# Nanobody design against Planococcus citri troponin C

The target is troponin C (isoallergen Bla g 6.0101-like, isoform X1) from the mealybug Planococcus citri, a member of the calcium-binding family that regulates muscle contraction. The sequence used may cover only part of the protein.

Target sequence: MELLSKDQIRILKRAFETLDTSKKGVISVEDLGSILDTLGQHQNDQTLKELVASVDRNGKGTLTFEELCELGVKFMGEEEEDLDKMRDELREAFRLYDREGDGYITTEVLKEILQELDPNLSYSDLEQIIEEVDADGSGTVDFDEFMEMMMG

The site is mostly helical and draws on the beginning, middle and end of the chain, mixing methionines, leucines and isoleucines with many acidic residues. The binder is a 124-residue nanobody that reaches it with all three CDR loops and part of its framework.

Starting design: QVQLVESGGGLVQAGDSLRLACAASGILFVLYNMGWFRQAPGKEREYIARILNLPGLTYYADSVKGRYTISRDNAKNTAYLQMNSLKPEDTANYYCAAARSSGGLLFVEGYDYWGQGTQVTVSS

Computed backbone of the complex, before any changes:
Amino acid sequence: MELLSKDQIRILKRAFETLDTSKKGVISVEDLGSILDTLGQHQNDQTLKELVASVDRNGKGTLTFEELCELGVKFMGEEEEDLDKMRDELREAFRLYDREGDGYITTEVLKEILQELDPNLSYSDLEQIIEEVDADGSGTVDFDEFMEMMMG
Amino acid sequence: QVQLVESGGGLVQAGDSLRLACAASGILFVLYNMGWFRQAPGKEREYIARILNLPGLTYYADSVKGRYTISRDNAKNTAYLQMNSLKPEDTANYYCAAARSSGGLLFVEGYDYWGQGTQVTVSS
């Protein structure tokens, strides 16, 4: 259950609230079908009922938000694998430029990384990115700050 | 001001290919993830594909997997959607979208900016 990001949970909650028009705290099998259709993951009625039954603790044939999140791990798992790959790539890039192993890179080094990723970045663009990422004003960026900048 | 401008739509025959482009301005493109959605008349906007800003990882809806390819060219601030083996069911208004966050990109709510759309019509 711990595989969904805070952003994924927030977005699922908004989808849930949009479908729970009566504010009863549950959505139907048909509502789940609508969510999956918008994800391009159409499922037939039998499969939808089986999915709901797999997490439906109350046996009512409906989903609470928590139960929707449990199913979300199954349908968003390939997305999470992509995010893990992205994290690994960013960690490797950071380690390469953190040559002394201090856990920080300078904002000067960050500019080098960004220019390698996008040679068309202007000086103004680079300064804007640096101002946004240098959260403590130190002139350095730790791994968490670098990761947040790149992944949002 | 942020602008996403789609192009490349049109009327084609079943089995044809089309390439859509989404030109972005007003954002630091390298920091944004890009996605494509479509909306057929009377239907909700449907997720098609997204590409992460780095290392360019892609994820496709089952409905288009194997037929569509999303890509990006950071030097041109442009995302692309190559659509092959088009079917009449692919007829829709196609939208590009941009998101700063990398999570929740299967949903419309995960995106910060949207284009105006380009129409793709596939006749039999």

All structures and outcomes here are computed, and none has been tested by experiment. Residues are numbered sequentially along each chain, without an antibody numbering scheme. Each round makes substitutions in the working design, the best binder so far, and is judged against it.

## Round 1: L105->P

With L105->P in CDR3, the modelled interface deteriorates sharply. The backbone of binder L105 donates a hydrogen bond to target E79, whereas the proline variant cannot be placed reliably on the target. Proline has no amide hydrogen and restricts backbone geometry, either of which could disrupt this part of the loop. The starting design stays.

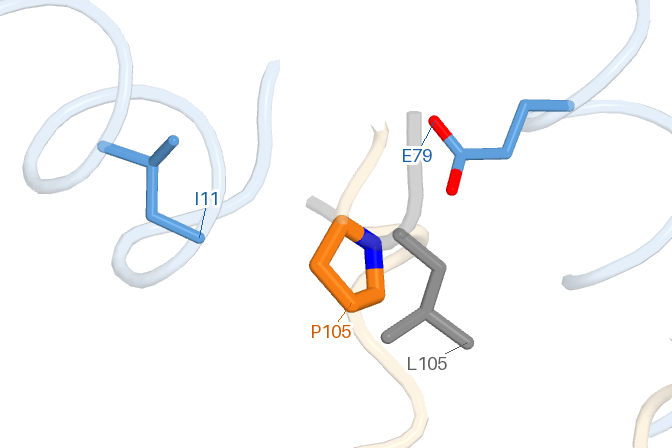
L105->P laid onto the earlier pose near target I11 and E79, with the old side chain gray, the new one orange and target residues blue. Dashes in these pictures mark polar contacts in a single prediction; the text counts only contacts that most of the models share.

## Round 2: P55->A

P55->A in CDR2 is expected to reduce affinity and is not kept. The binder's proline rests against target M86 and E89, and with alanine the model settles on no trustworthy pose. The ring probably supplies both contact surface and rigidity, and a methyl group offers less of each.

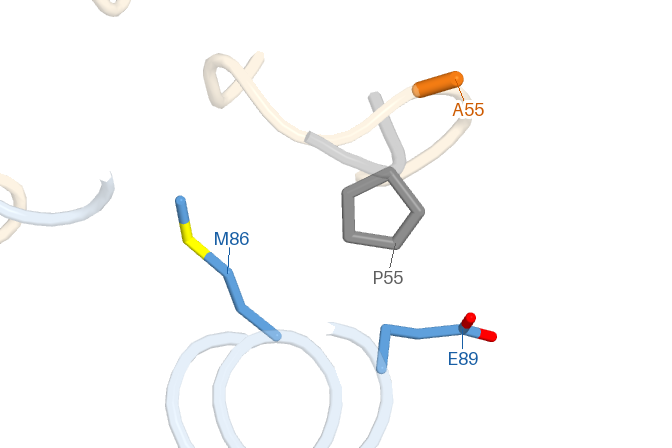
P55->A laid onto the earlier pose, beside target M86 and E89.

## Round 3: L52->G/P55->G

Predicted binding is weaker with L52->G/P55->G, both in CDR2. Binder L52 lies against target D82 and M86, and P55 against target M86 and E89, but neither glycine holds a consistent contact. Framework residues D62 and S63 also lose their backbone hydrogen bonds with target G40. The pair strips away nonpolar surface and probably loosens the loop, though the cost cannot be divided between them. Both are dropped.

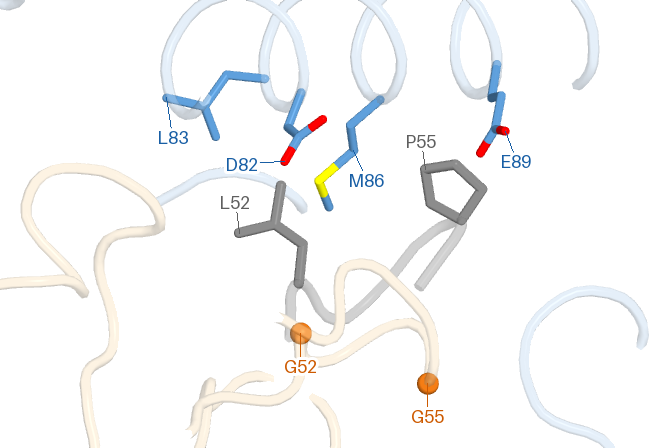
L52->G/P55->G with target D82, L83, M86 and E89.

## Round 4: G110->P

G110->P in CDR3 is predicted to be severely damaging. The binder's glycine only grazes target I11, yet the proline variant yields no dependable complex. So marginal a contact does not explain the result. Glycine may permit a backbone shape that proline cannot adopt, and it stays in the working design.

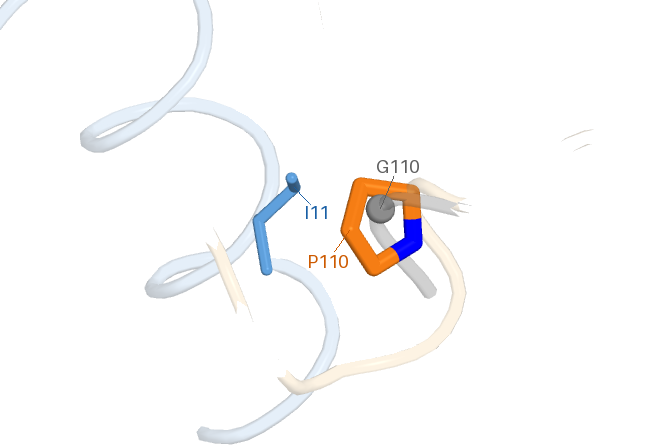
G110->P laid onto the earlier pose, near target I11.

## Round 5: L54->F

Predicted affinity rises substantially with L54->F in CDR2. The binder's leucine touches target L90, L117 and M150. Phenylalanine keeps these and also reaches target E89 and A93, while binder L106 in CDR3 gains contact with target M76 and E79. The larger ring appears to fill a mostly hydrophobic pocket more completely, without bringing a polar group into it. This variant becomes the working design.

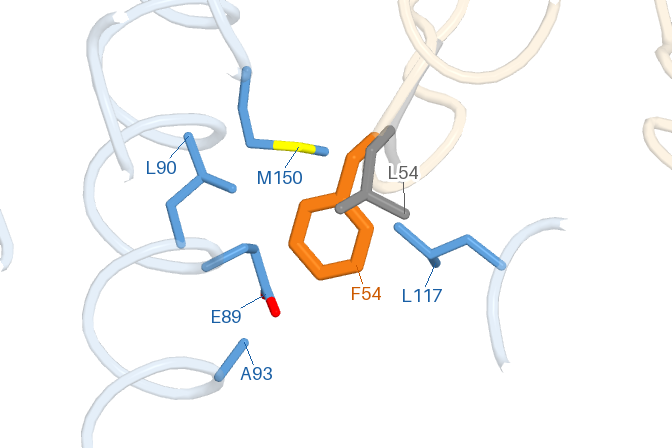
L54->F among target E89, L90, A93, L117 and M150.

## Round 6: L57->Y/L105->G

L57->Y/L105->G, in CDR2 and CDR3 respectively, makes predicted binding much weaker. Binder L57 spans target D82, K85 and M86, but tyrosine retains only D82. Glycine at 105 loses the backbone hydrogen bond to target E79 and makes no stable contact in its place.

The whole pose moves as well. In CDR1, binder L28 leaves target D125 and I129, and binder V30 moves onto them from target L117. A poorly fitting ring or a more flexible CDR3 could be responsible, and this round cannot separate the two. Neither substitution is carried forward.

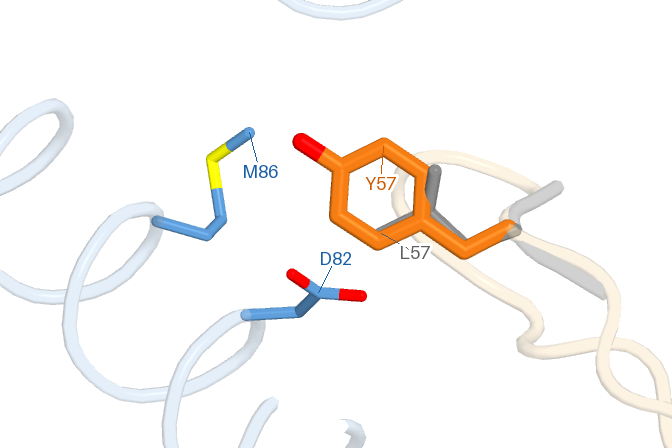
L57->Y near target D82 and M86, with the old binder laid onto the new pose.

## Round 7: G104->D

G104->D in CDR3 is expected to reduce affinity greatly and is discarded. The binder's glycine brushes target Q8, I11 and E79. Aspartate makes fuller contact with Q8 and I11, but this puts a negative charge beside a hydrophobic residue and near an acidic one, which is probably unfavorable. CDR1 also slips, with binder L28 trading target D125 and I129 for Q128 and E132, and binder V30 leaving target L117. More contact at the substituted position need not mean a better interface.

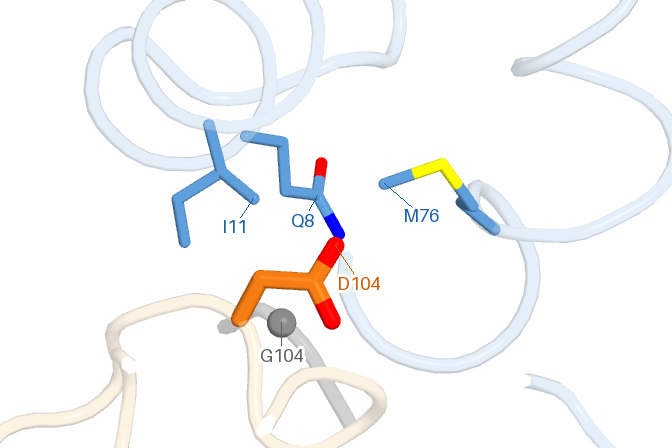
G104->D with target Q8, I11 and M76.

## Round 8: P55->A

Made this time in the design carrying F54, P55->A again lowers predicted affinity. A pose is now available to inspect, and it shows alanine keeping proline's contact with target E89 but losing M86. Binder Y59 shifts from target E78 to D82, binder L57 loses D82, and binder L106 loses target M76. New hydrogen bonds from binder Y59 and G104 evidently do not compensate. As in round 2, the proline ring seems to help seat CDR2 on the target helix, and it is retained.

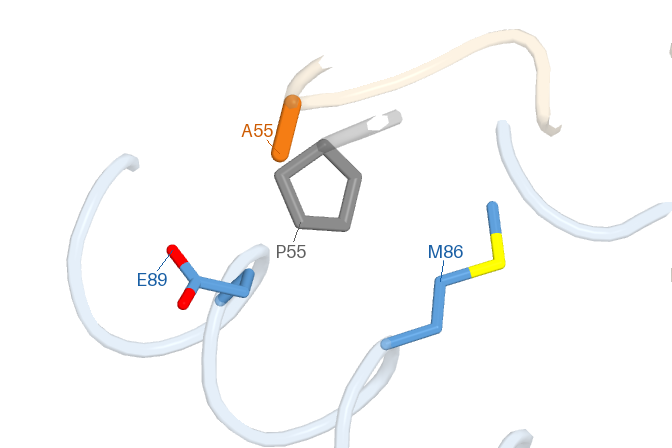
P55->A beside target M86 and E89.

## Round 9: L57->D

The modelled interface deteriorates with L57->D in CDR2. Leucine's contacts with target D82, K85 and M86 all disappear, and aspartate forms no lasting salt bridge with K85. The pose shifts, and CDR1 slides as it does in round 7. A short, charged side chain probably cannot replace leucine's nonpolar surface and may be repelled by target D82. Since tyrosine also loses contacts here, a medium-sized aliphatic residue looks the best fit, and L57 stays.

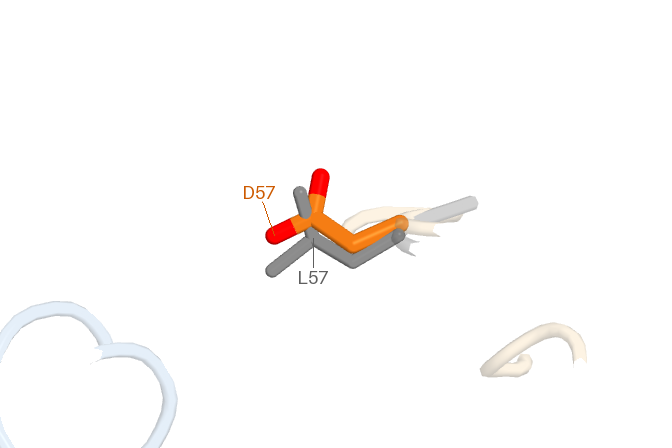
L57->D, with the old binder laid onto the new pose and no target residue close enough to be drawn.

## Round 10: R50->I/S102->R

Predicted affinity falls steeply with R50->I/S102->R, in CDR2 and CDR3. Binder R50 forms a salt bridge with target D82, while binder S102 sits against target M86 and M151 and hydrogen-bonds to the M151 backbone. The variant has no reliable pose. Isoleucine cannot make the salt bridge, and arginine may be too bulky and charged for serine's place among the methionines. Either could account for the loss, and both are left out.

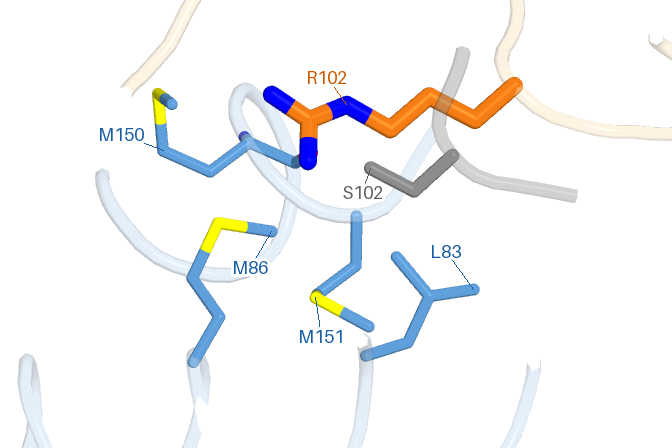
S102->R with target L83, M86, M150 and M151.

## Round 11: E109->K

E109->K in CDR3 is predicted to be highly damaging. The binder's glutamate lies against target I11, and with lysine the model finds no convincing placement. That contact alone says little about why. Target R14 is close by, so a plausible reason is that reversing the charge turns attraction into repulsion, even on a target that is acidic overall. The working design keeps E109.

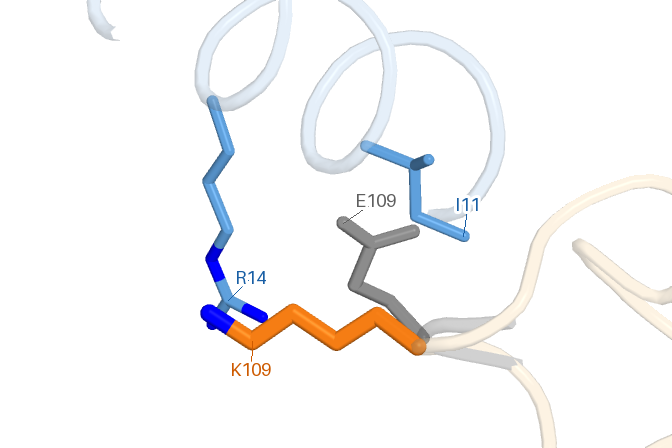
E109->K laid onto the earlier pose, near target I11 and R14.

## Round 12: L105->H

Predicted binding is far weaker with L105->H in CDR3, so it is not adopted. The backbone hydrogen bond to target E79 is lost, and histidine only skims target Q8 and E79. The pose shifts, with binder L28 and V30 again leaving their usual partners.

Histidine has an amide hydrogen, as does the glycine of round 6, so proline's lack of one cannot be the general explanation at this position. Leucine may instead support the loop shape that presents the backbone to target E79.

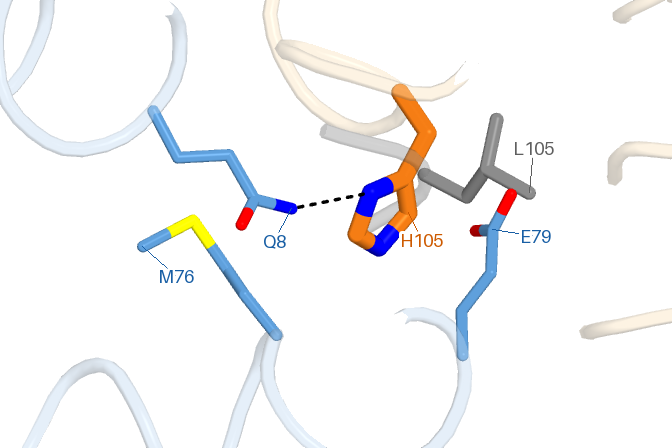
L105->H with target Q8, M76 and E79.

## Round 13: Y59->L

The modelled interface improves with Y59->L in CDR2. Leucine touches target E78 and E79 just as tyrosine does, so the local contacts do not explain the gain. Elsewhere, binder L28 adds target Q128, binder R100 adds target G152, and the backbone of binder G104 hydrogen-bonds to target E79. Binder F54 and F107 give up target A93 and L12, respectively. The smaller side chain may let the loops settle differently. L59 joins F54 in the working design.

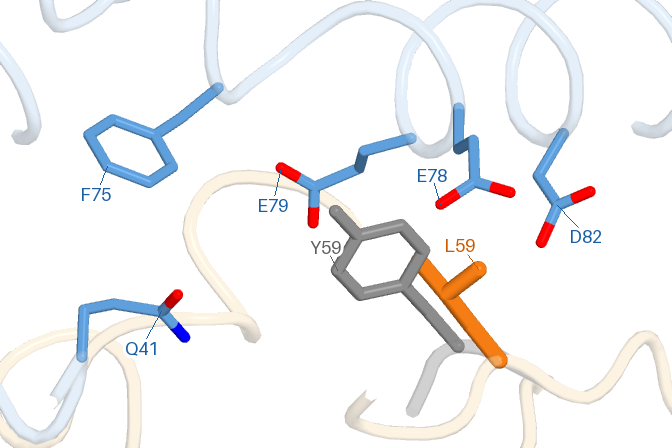
Y59->L with target Q41, F75, E78, E79 and D82.

## Round 14: L28->H

L28->H in CDR1 is predicted to be tolerated, leaving the interface about as good as before. Histidine keeps leucine's contacts with target D125, Q128 and I129 and adds a hydrogen bond to Q128. On this partly polar surface, the new bond may simply replace one made with water. With no clear gain, the working design keeps leucine.

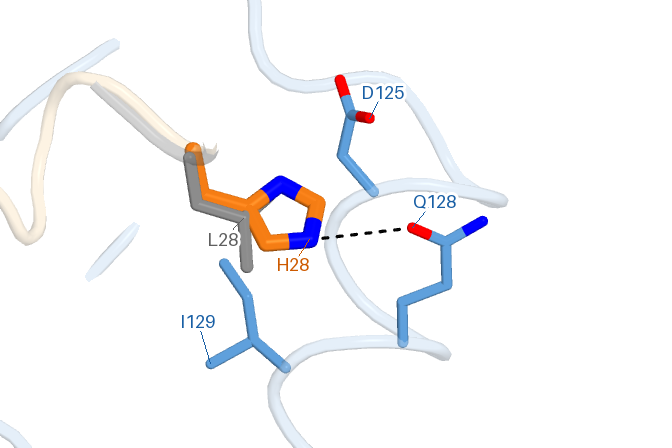
L28->H against target D125, Q128 and I129.

## Round 15: L28->I/G104->A

L28->I/G104->A, in CDR1 and CDR3, is expected to enhance affinity. Isoleucine touches the same target residues as leucine, namely D125, Q128 and I129. Alanine trades glycine's backbone hydrogen bond to target E79 for contact with target D7. Nearby, binder G103 gains a backbone hydrogen bond to target S5 and binder F107 gains target Q8 and L12, while binder R100 loses target G152.

A methyl group at 104 may steady the loop without the charge that aspartate brings. Neither substitution is tested alone, however, so the gain belongs to the pair, and both are kept.

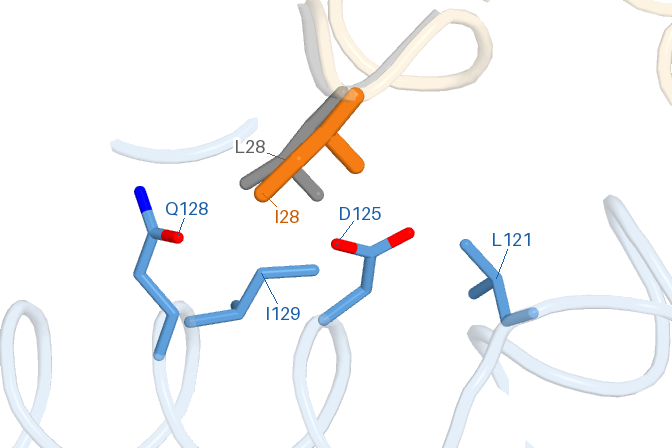
L28->I with target L121, D125, Q128 and I129.

## The final design

The best design overall is that of round 15, carrying L28->I/L54->F/Y59->L/G104->A. Its interface is modelled with confidence, and its predicted binding is much stronger than that of the starting design.

Final sequence: QVQLVESGGGLVQAGDSLRLACAASGIIFVLYNMGWFRQAPGKEREYIARILNFPGLTLYADSVKGRYTISRDNAKNTAYLQMNSLKPEDTANYYCAAARSSGALLFVEGYDYWGQGTQVTVSS

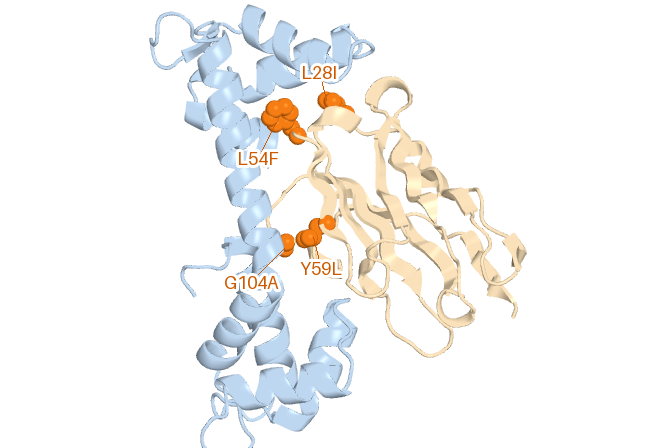
The final complex, with the target pale blue, the binder pale orange and the side chains that differ from the start as orange spheres.

## What this target wants from a binder

In CDR2, the predictions favor a large hydrophobic ring at binder position 54, in the pocket formed by target L90, L117 and M150. This is the largest gain traced to a single substitution. Around it they favor proline at 55 against target M86 and E89, leucine at 57 along target D82 and K85, and leucine over tyrosine at 59. Binder L52 and the salt bridge from binder R50 to target D82 also look worth keeping, though each is changed only as part of a pair.

In CDR3, they favor a small uncharged residue at 104, leucine at 105 with its backbone bonded to target E79, glutamate at 109, which pairs with target R14 in the final model, and glycine at 110. Binder S102 bonds to the backbone of target M151 and is likewise changed only in a pair. Binder F107 covers target I11, L12, L39 and M76 but is never varied. In CDR1, position 28 is more permissive, with leucine, histidine and isoleucine all modelled against target D125, Q128 and I129.

The predictions argue against proline at 105 or 110, histidine at 105, trimming the CDR2 side chains that cover target M86, aspartate at 57 or 104, and lysine at 109. They favor nonpolar side chains sized to their place, and charges that suit the nearest target residues.